Q: The target is the UPF0122 protein JBW_02127, from Sporomusaceae.

Target sequence: MRIILLFDFYGALLTKKQQLAIEMHHLNDLSLAEIADELGVTRQAVHDILKRAEQVLTEYEEKLKFVEKHQREQQAIQHIYELMHELPKEVQQVPTLRLALQELNCLLDYSKEV

Starting binder: DYEEELAELLEELEELEEEEEEDEAAELIREAIIAIIKYLLENADGGFSGDFYNVLFELAERFLDLRDVYAEAREFQRALKAAQ

Co-folded model of the target and the binder:
Amino acid sequence: MRIILLFDFYGALLTKKQQLAIEMHHLNDLSLAEIADELGVTRQAVHDILKRAEQVLTEYEEKLKFVEKHQREQQAIQHIYELMHELPKEVQQVPTLRLALQELNCLLDYSKEV
Amino acid sequence: DYEEELAELLEELEELEEEEEEDEAAELIREAIIAIIKYLLENADGGFSGDFYNVLFELAERFLDLRDVYAEAREFQRALKAAQ
């Protein structure tokens, strides 16, 4: 399970100190020592904060499955996009279908960026 | 044979619009399928293969599955907000 993706969905449910530790370590690539200096705690305390935060994020995902459902949405959209391209080329010229192909392509590229 | 099935599918898809607070992707896909069906019914000279109709019907089924995925996601999000 990717911690950054879990944080995107569940980060608001963490304590403020847990949020800061995850952001510093996983988003900004700070070492445990650097985080300890920033937070005014020991490196062991940072390790414990991160371990607990990651555990909490994982436990929420095991119960709620928001990340799993998001991934299913993306896969379903990708499958639909592929089926639309299997249609005859003259059908693909129908204006509403052309618009859908364009917009779905952008949607899929944007989601891959995240 | 396919004309009756297409007309039934068109009617089903058009009824869905009233009940949705739509995700943008789902609405685009629904509108596209509706437009394809109307195109086929207006241009029913024959010459479209059974494979084409099979792809269209599979597309409609995958759209309905996507609607269910979105509905489940919204219900979980509402439950999370209500717990706060």
């Amino acid at each position: 399970m990717r911690i950054i993706l879990l944080f995107d969905f569940y980060g608001a449910l963490l304590t403020k100190k847990q949020q800061l530790a995850i952001e510093m370590h996983h988003l900004n690539d700070l070492s445990l020592a650097e985080i300890a200096d920033e937070l005014g705690v020991t490196r062991q305390a940072v390790h414990d904060i991160l371990k607990r935060a990651e555990q909490v994020l994982t436990e929420y995902e095991e119960k709620l499955k928001f990340v799993e459902k998001h991934q299913r949405e993306q896969q379903a959209i990708q499958h639909i996009y592929e089926l639309m391209h299997e249609l005859p080329k003259e059908v693909q010229q129908v204006p509403t279908l052309r618009l859908a192909l364009q917009e779905l392509n952008c949607l899929l590229d944007y989601s891959k960026e995240v | 044979d396919y004309e009756e099935e297409l007309a039934e599918l068109l009617e089903e898809l058009e009824e869905l619009e009233e009940e949705e607070e739509e995700d943008e992707a789902a609405e685009l896909i629904r509108e596209a399928i509706i437009a394809i069906i109307k195109y086929l019914l207006e241009n029913a000279d024959g010459g479209f293969s059974g494979d084409f109709y099979n792809v269209l019907f599979e597309l409609a089924e995958r759209f309905l599955d996507l609607r269910d995925v979105y509905a489940e996601a919204r219900e979980f999000q509402r439950a999370l907000k209500a717990a706060q």

A: Every structure and outcome discussed here is a model's prediction, not an experimental result.

Q: The first step is A32->S/Q77->M. True or false: this variant and the starting binder are predicted to bind about equally?

A: False; predicted binding is far worse. Binder A32 sits against target T96 and L97, and binder Q77 grazes target F66, but the variant cannot be placed reliably. A hydroxyl may be unwelcome beside that leucine, though neither substitution is tested alone. The starting binder remains the reference, the design each step builds on.

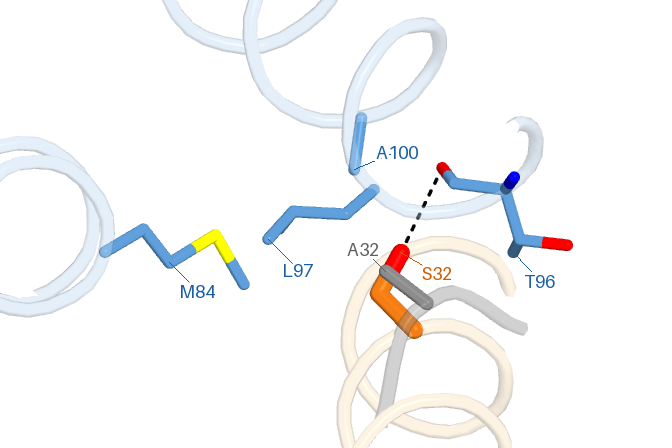
Binder A32->S near target M84, T96, L97 and A100, with the old side chain gray, the new one orange and target residues blue. Here and below, any dashes link polar atoms that lie close in one sampled model; the text counts only contacts that most of the models share.

Q: Is the predicted effect of L59->I/F63->Y on affinity positive, negative, or null?

A: Positive, and this becomes the reference. In the binder's third helix, position 59 keeps target L83 and M84 while trading I80 for L87. Binder position 63 only brushes target I80 with either ring. Isoleucine's branching may fit this hydrophobic patch better, but the credit belongs to the pair.

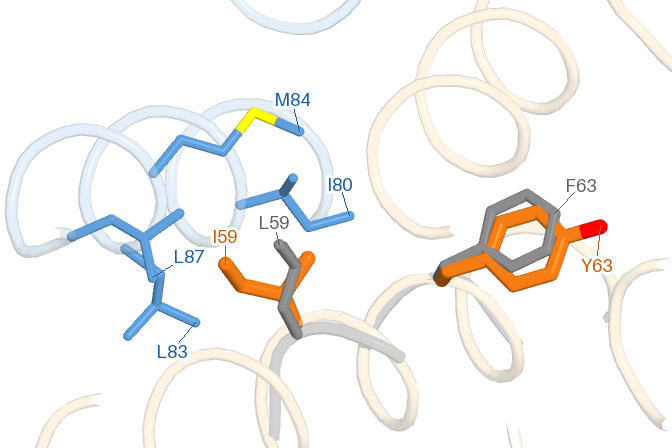
Binder L59->I/F63->Y with target I80, L83, M84 and L87.

Q: For F48->M/R62->E/E72->Q/F76->E, which way does predicted binding move, if at all?

A: Sharply downward. Binder loop residue 48 loses target P88 and V91, binder 72 loses its salt bridge to target R72, and binder 76 leaves target F66. Binder E62 gains a hydrogen bond to target H79, apparently too little to offset the lost packing and charge pairing. The reference stands.

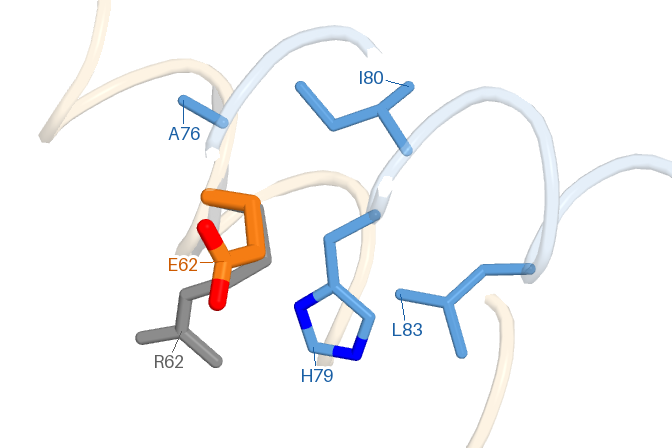
Binder R62->E with target A76, H79, I80 and L83.

Q: Is binding predicted to be tighter or looser after A35->V/R62->K/V69->N/F76->P?

A: Much looser, so none is kept. In the reference, these positions meet target T96, H79 and I80, R72 and E73, and F66, respectively; the variant has no dependable bound arrangement. Proline may disrupt the binder's third helix, but its share of the damage is unknown.

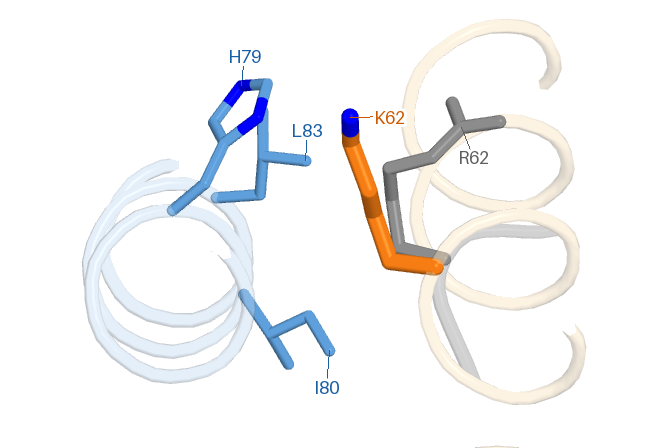
Binder R62->K beside target H79, I80 and L83.

Q: True or false: E58->K/L66->F and the reference are expected to bind about equally?

A: False; the variant is expected to bind far worse and is dropped. Binder 58 slips from firm to faint contact with target L83. Binder F66 reaches target E73, A76 and I77, as leucine does, but the binder shifts and loses contacts elsewhere. The charge reversal, the larger ring or both could be responsible.

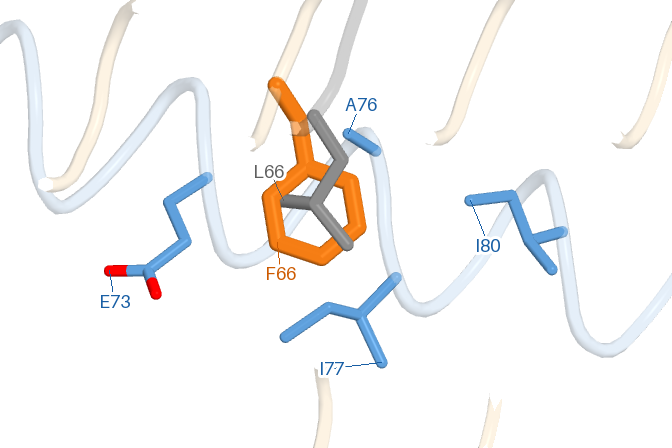
Binder L66->F with target E73, A76, I77 and I80.

Q: Does A25->Q/L80->N have a positive, negative, or null effect on computed affinity?

A: Strongly negative, with no trustworthy complex, so the reference stays. Binder A25 lies at the edge of target I77, L104 and L107, while binder L80 has no consistent partner. Polar glutamine plausibly suits that oily patch poorly, although asparagine could also weaken the binder's helix.

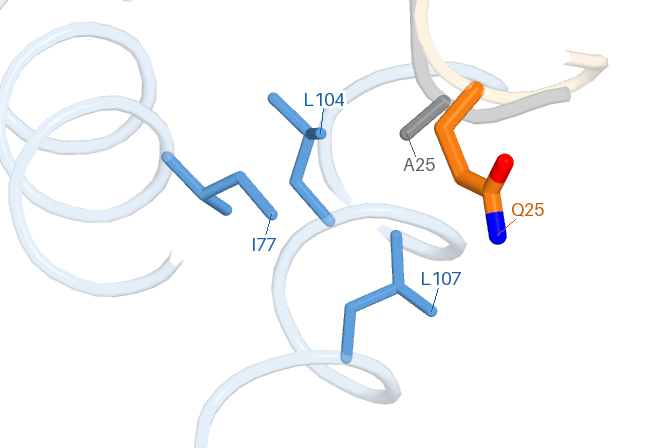
Binder A25->Q near target I77, L104 and L107.

Q: What is the direction of any predicted change in binding with L66->F alone?

A: Steeply downward, and it is discarded. Binder L66 nestles against target E73, A76 and I77; with phenylalanine, the binder's placement becomes uncertain. This substitution is damaging even without E58->K, which suggests that the site accommodates leucine but not a broad, rigid ring.

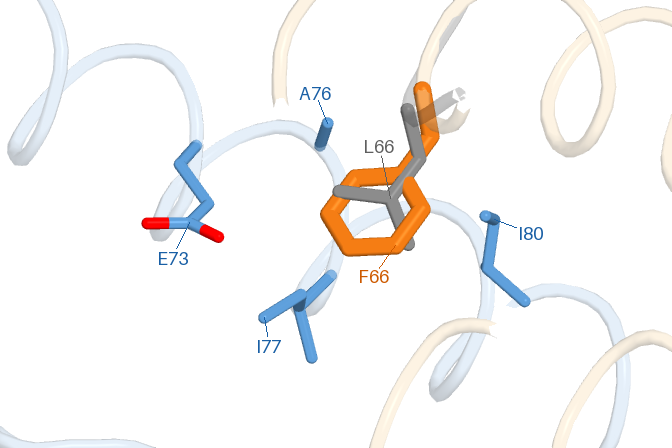
Binder L66->F among target E73, A76, I77 and I80.

Q: Tighter or looser modelled binding after V55->T?

A: Neither, really, so valine stays. Binder 55 keeps target L83 and L87 and loses E86, amid some rearranged contacts elsewhere. Threonine has nearly the shape of valine, which probably preserves the packing against both leucines.

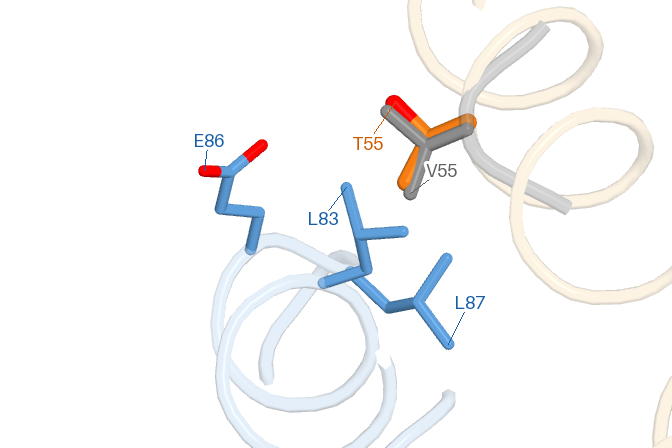
Binder V55->T with target L83, E86 and L87.

Q: I36->S leaves predicted binding about equal to the reference. True or false?

A: True, and the reference is unchanged. Binder I36 rests on target V91 and L97, which the small serine only skims. Binder L40 picks up target V91, perhaps compensating for the missing hydrophobic bulk.

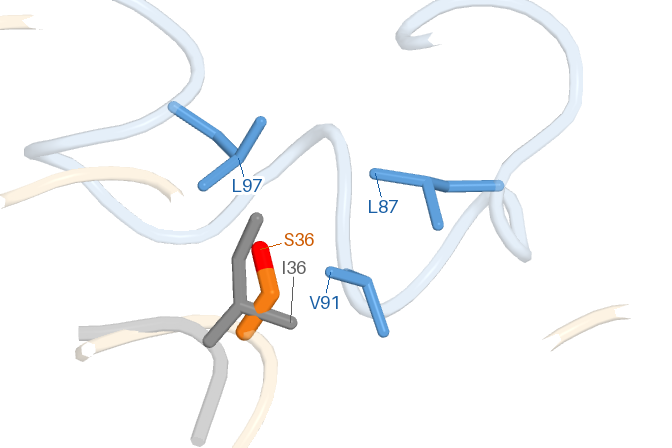
Binder I36->S near target L87, V91 and L97.

Q: Is F76->A positive, negative, or null for predicted affinity?

A: Positive, giving a new reference. Binder A76 still touches target F66, and now binder Q77 reaches that ring too, while binder L80 meets target L64. Removing the bulky side chain may let this end of the helix settle closer.

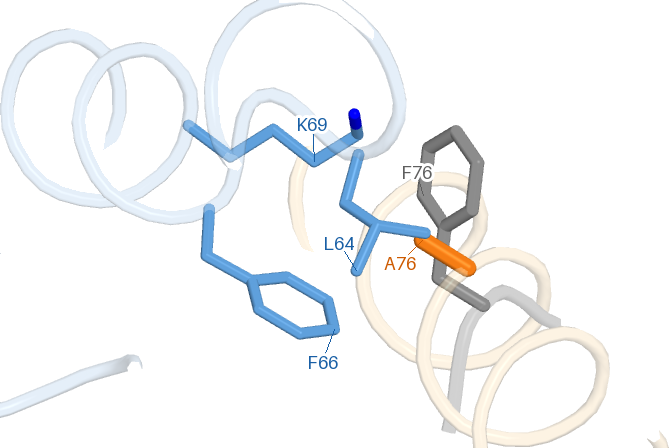
Binder F76->A with target L64, F66 and K69.

Q: Which direction, if any, does computed binding take with A25->V/G46->K/F52->W/V69->I?

A: Upward, and all four join the reference. Binder V25 keeps target I77 and adds L107. Binder W52 retains target P88 but gives up E86 and L87, binder I69 keeps valine's partners, and binder 46 has no stable contact either way. Better filling of the hydrophobic patch by V25 is a plausible reason, but no variant isolates it.

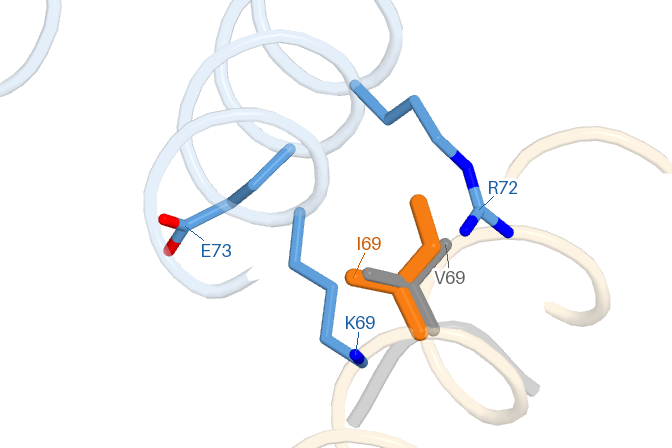
Binder V69->I beside target K69, R72 and E73.

Q: Should we expect tighter or looser binding after Y70->H/E72->W?

A: Looser, by prediction, so neither is adopted. Binder H70 preserves tyrosine's hydrogen bond to target E73. Binder W72 spreads over target K65, E68 and K69 but forfeits the salt bridge to target R72. The added surface seems a poor exchange for that charge pair, though histidine may contribute.

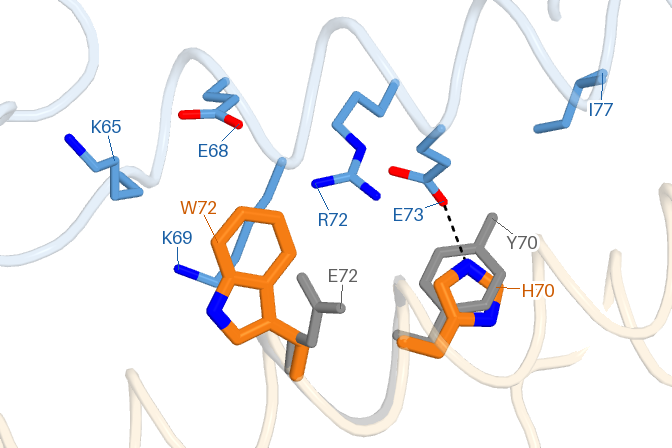
Binder Y70->H/E72->W with target K65, E68, K69, R72, E73 and I77.

Q: True or false: L28->E/Y39->F/Y63->K/I69->V roughly matches the reference in predicted binding?

A: False; it fares far worse, has no reliable placement and is set aside. In the reference, binder L28 lies against target L99, A100 and E103, so glutamate would bring a negative charge to nonpolar and acidic neighbours. That is only one suspect: binder Y39 also meets target V91 and V94, binder Y63 grazes target I80, and binder I69 contacts target K69, R72 and E73.

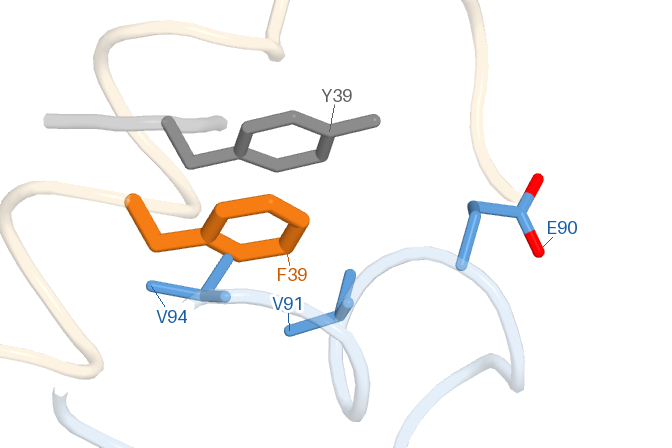
Binder Y39->F, overlaid on the reference pose, near target E90, V91 and V94.

Q: Is the modelled effect of E58->H on affinity positive, negative, or null?

A: Null, so glutamate remains. Histidine keeps the contact with target L83 but loses the hydrogen bond to target H79. That bond appears dispensable, and some packing lost at binder V25 and F48 carries no evident cost either.

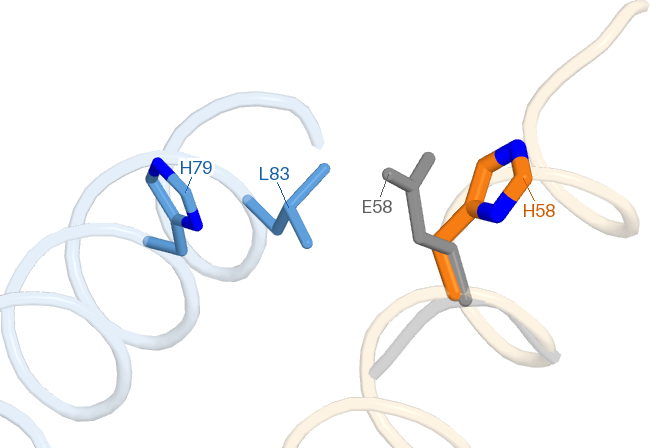
Binder E58->H beside target H79 and L83.

Q: For I36->M/I69->Q/A73->L/Q84->W, what is the direction of any predicted change in binding?

A: Far downward, and the reference holds. Binder M36, L73 and W84 gain packing on target L87, F66 and L13, respectively. However, binder 69 loses target K69 and R72, binder Y70 loses its hydrogen bond to target E73, and binder E72 loses its salt bridge. Disturbing this cluster probably outweighs the gains, though no single substitution can be blamed.

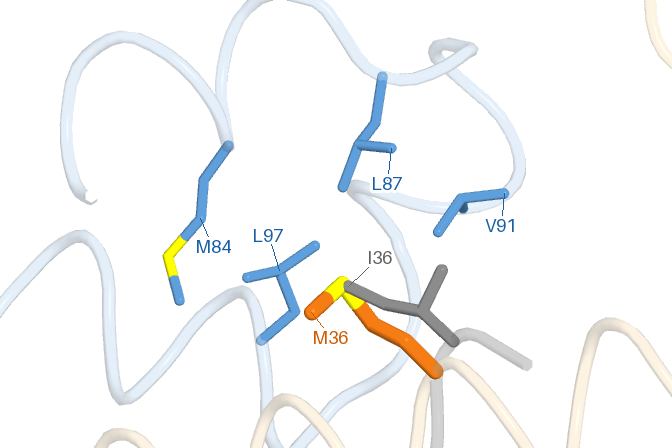
Binder I36->M with target M84, L87, V91 and L97.

Q: Tighter or looser predicted binding after A32->V/F48->L?

A: Neither, really, and the pair is not carried forward. Binder 32 moves from target T96 to M84 and L97, while binder 48 lets go of target P88, E90 and V91. New hydrophobic packing may balance the loss at the loop, or both changes may matter little.

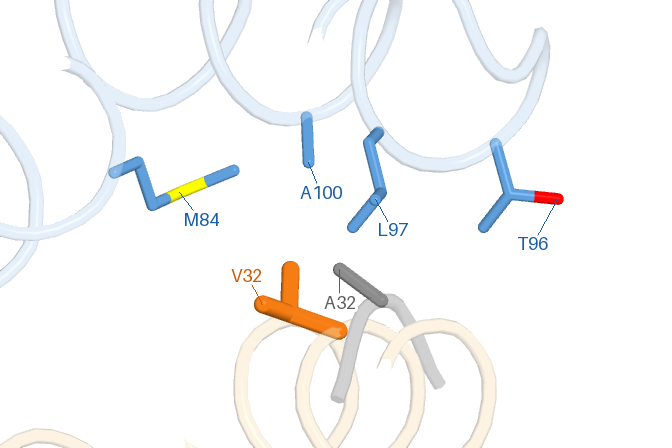
Binder A32->V near target M84, T96, L97 and A100.

Q: The E72->Y variant and the reference have about equal predicted affinity. True or false?

A: False; the variant is predicted to bind worse, so glutamate stays. Binder E72 leans on target K69 and pairs with target R72, whereas tyrosine finds no lasting partner. This lone substitution supports the inference that the basic patch favors an acidic side chain.

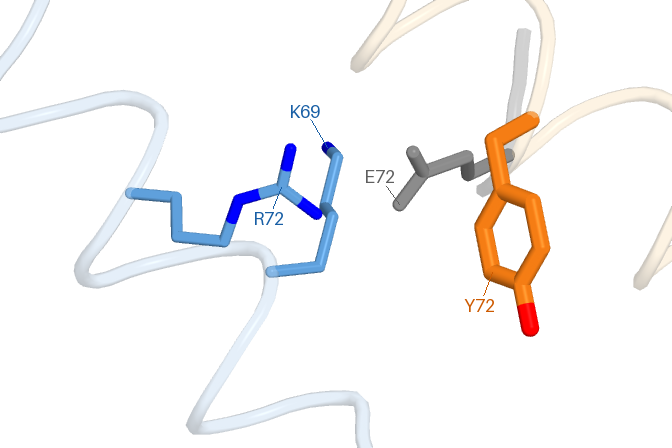
Binder E72->Y beside target K69 and R72.

Q: Which design comes out best overall?

A: The one carrying A25->V/G46->K/F52->W/L59->I/F63->Y/V69->I/F76->A. It is predicted to bind far better than the start, with a confidently modelled interface.

Final sequence: DYEEELAELLEELEELEEEEEEDEVAELIREAIIAIIKYLLENADKGFSGDWYNVLFEIAERYLDLRDIYAEAREAQRALKAAQ

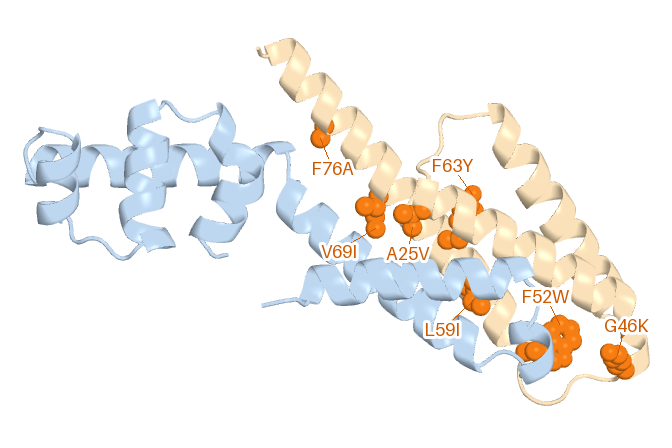
The whole final complex, with the target pale blue, the binder pale orange and side chains that differ from the start as orange spheres.

Q: What does this target want from a binder?

A: The predictions favor two helices presenting well-fitted, largely hydrophobic side chains. On the binder's second helix, V25, L28 and I29 cover target I77, I80, L99, A100, L104 and L107, with a small nonpolar residue at binder 32 and binder Y39 against target V91 and V94. On the third, binder V55 and I59 cover target L83, M84 and L87, and binder L66 meets target I77.

Near the target's charged K69, R72 and E73, they favor a branched hydrophobic residue at binder 69, a hydrogen-bonding one at 70 and glutamate at 72. Further along, alanine beats phenylalanine at binder 76. Binder positions 36, 55 and 58 tolerate serine, threonine and histidine, respectively, each on its own.

The predictions argue most directly against phenylalanine at binder 66 and against giving up the salt bridge at binder 72. More tentatively, since these come from combined substitutions, they disfavor polar or charged residues at binder 25, 28 and 32, and proline within the third helix.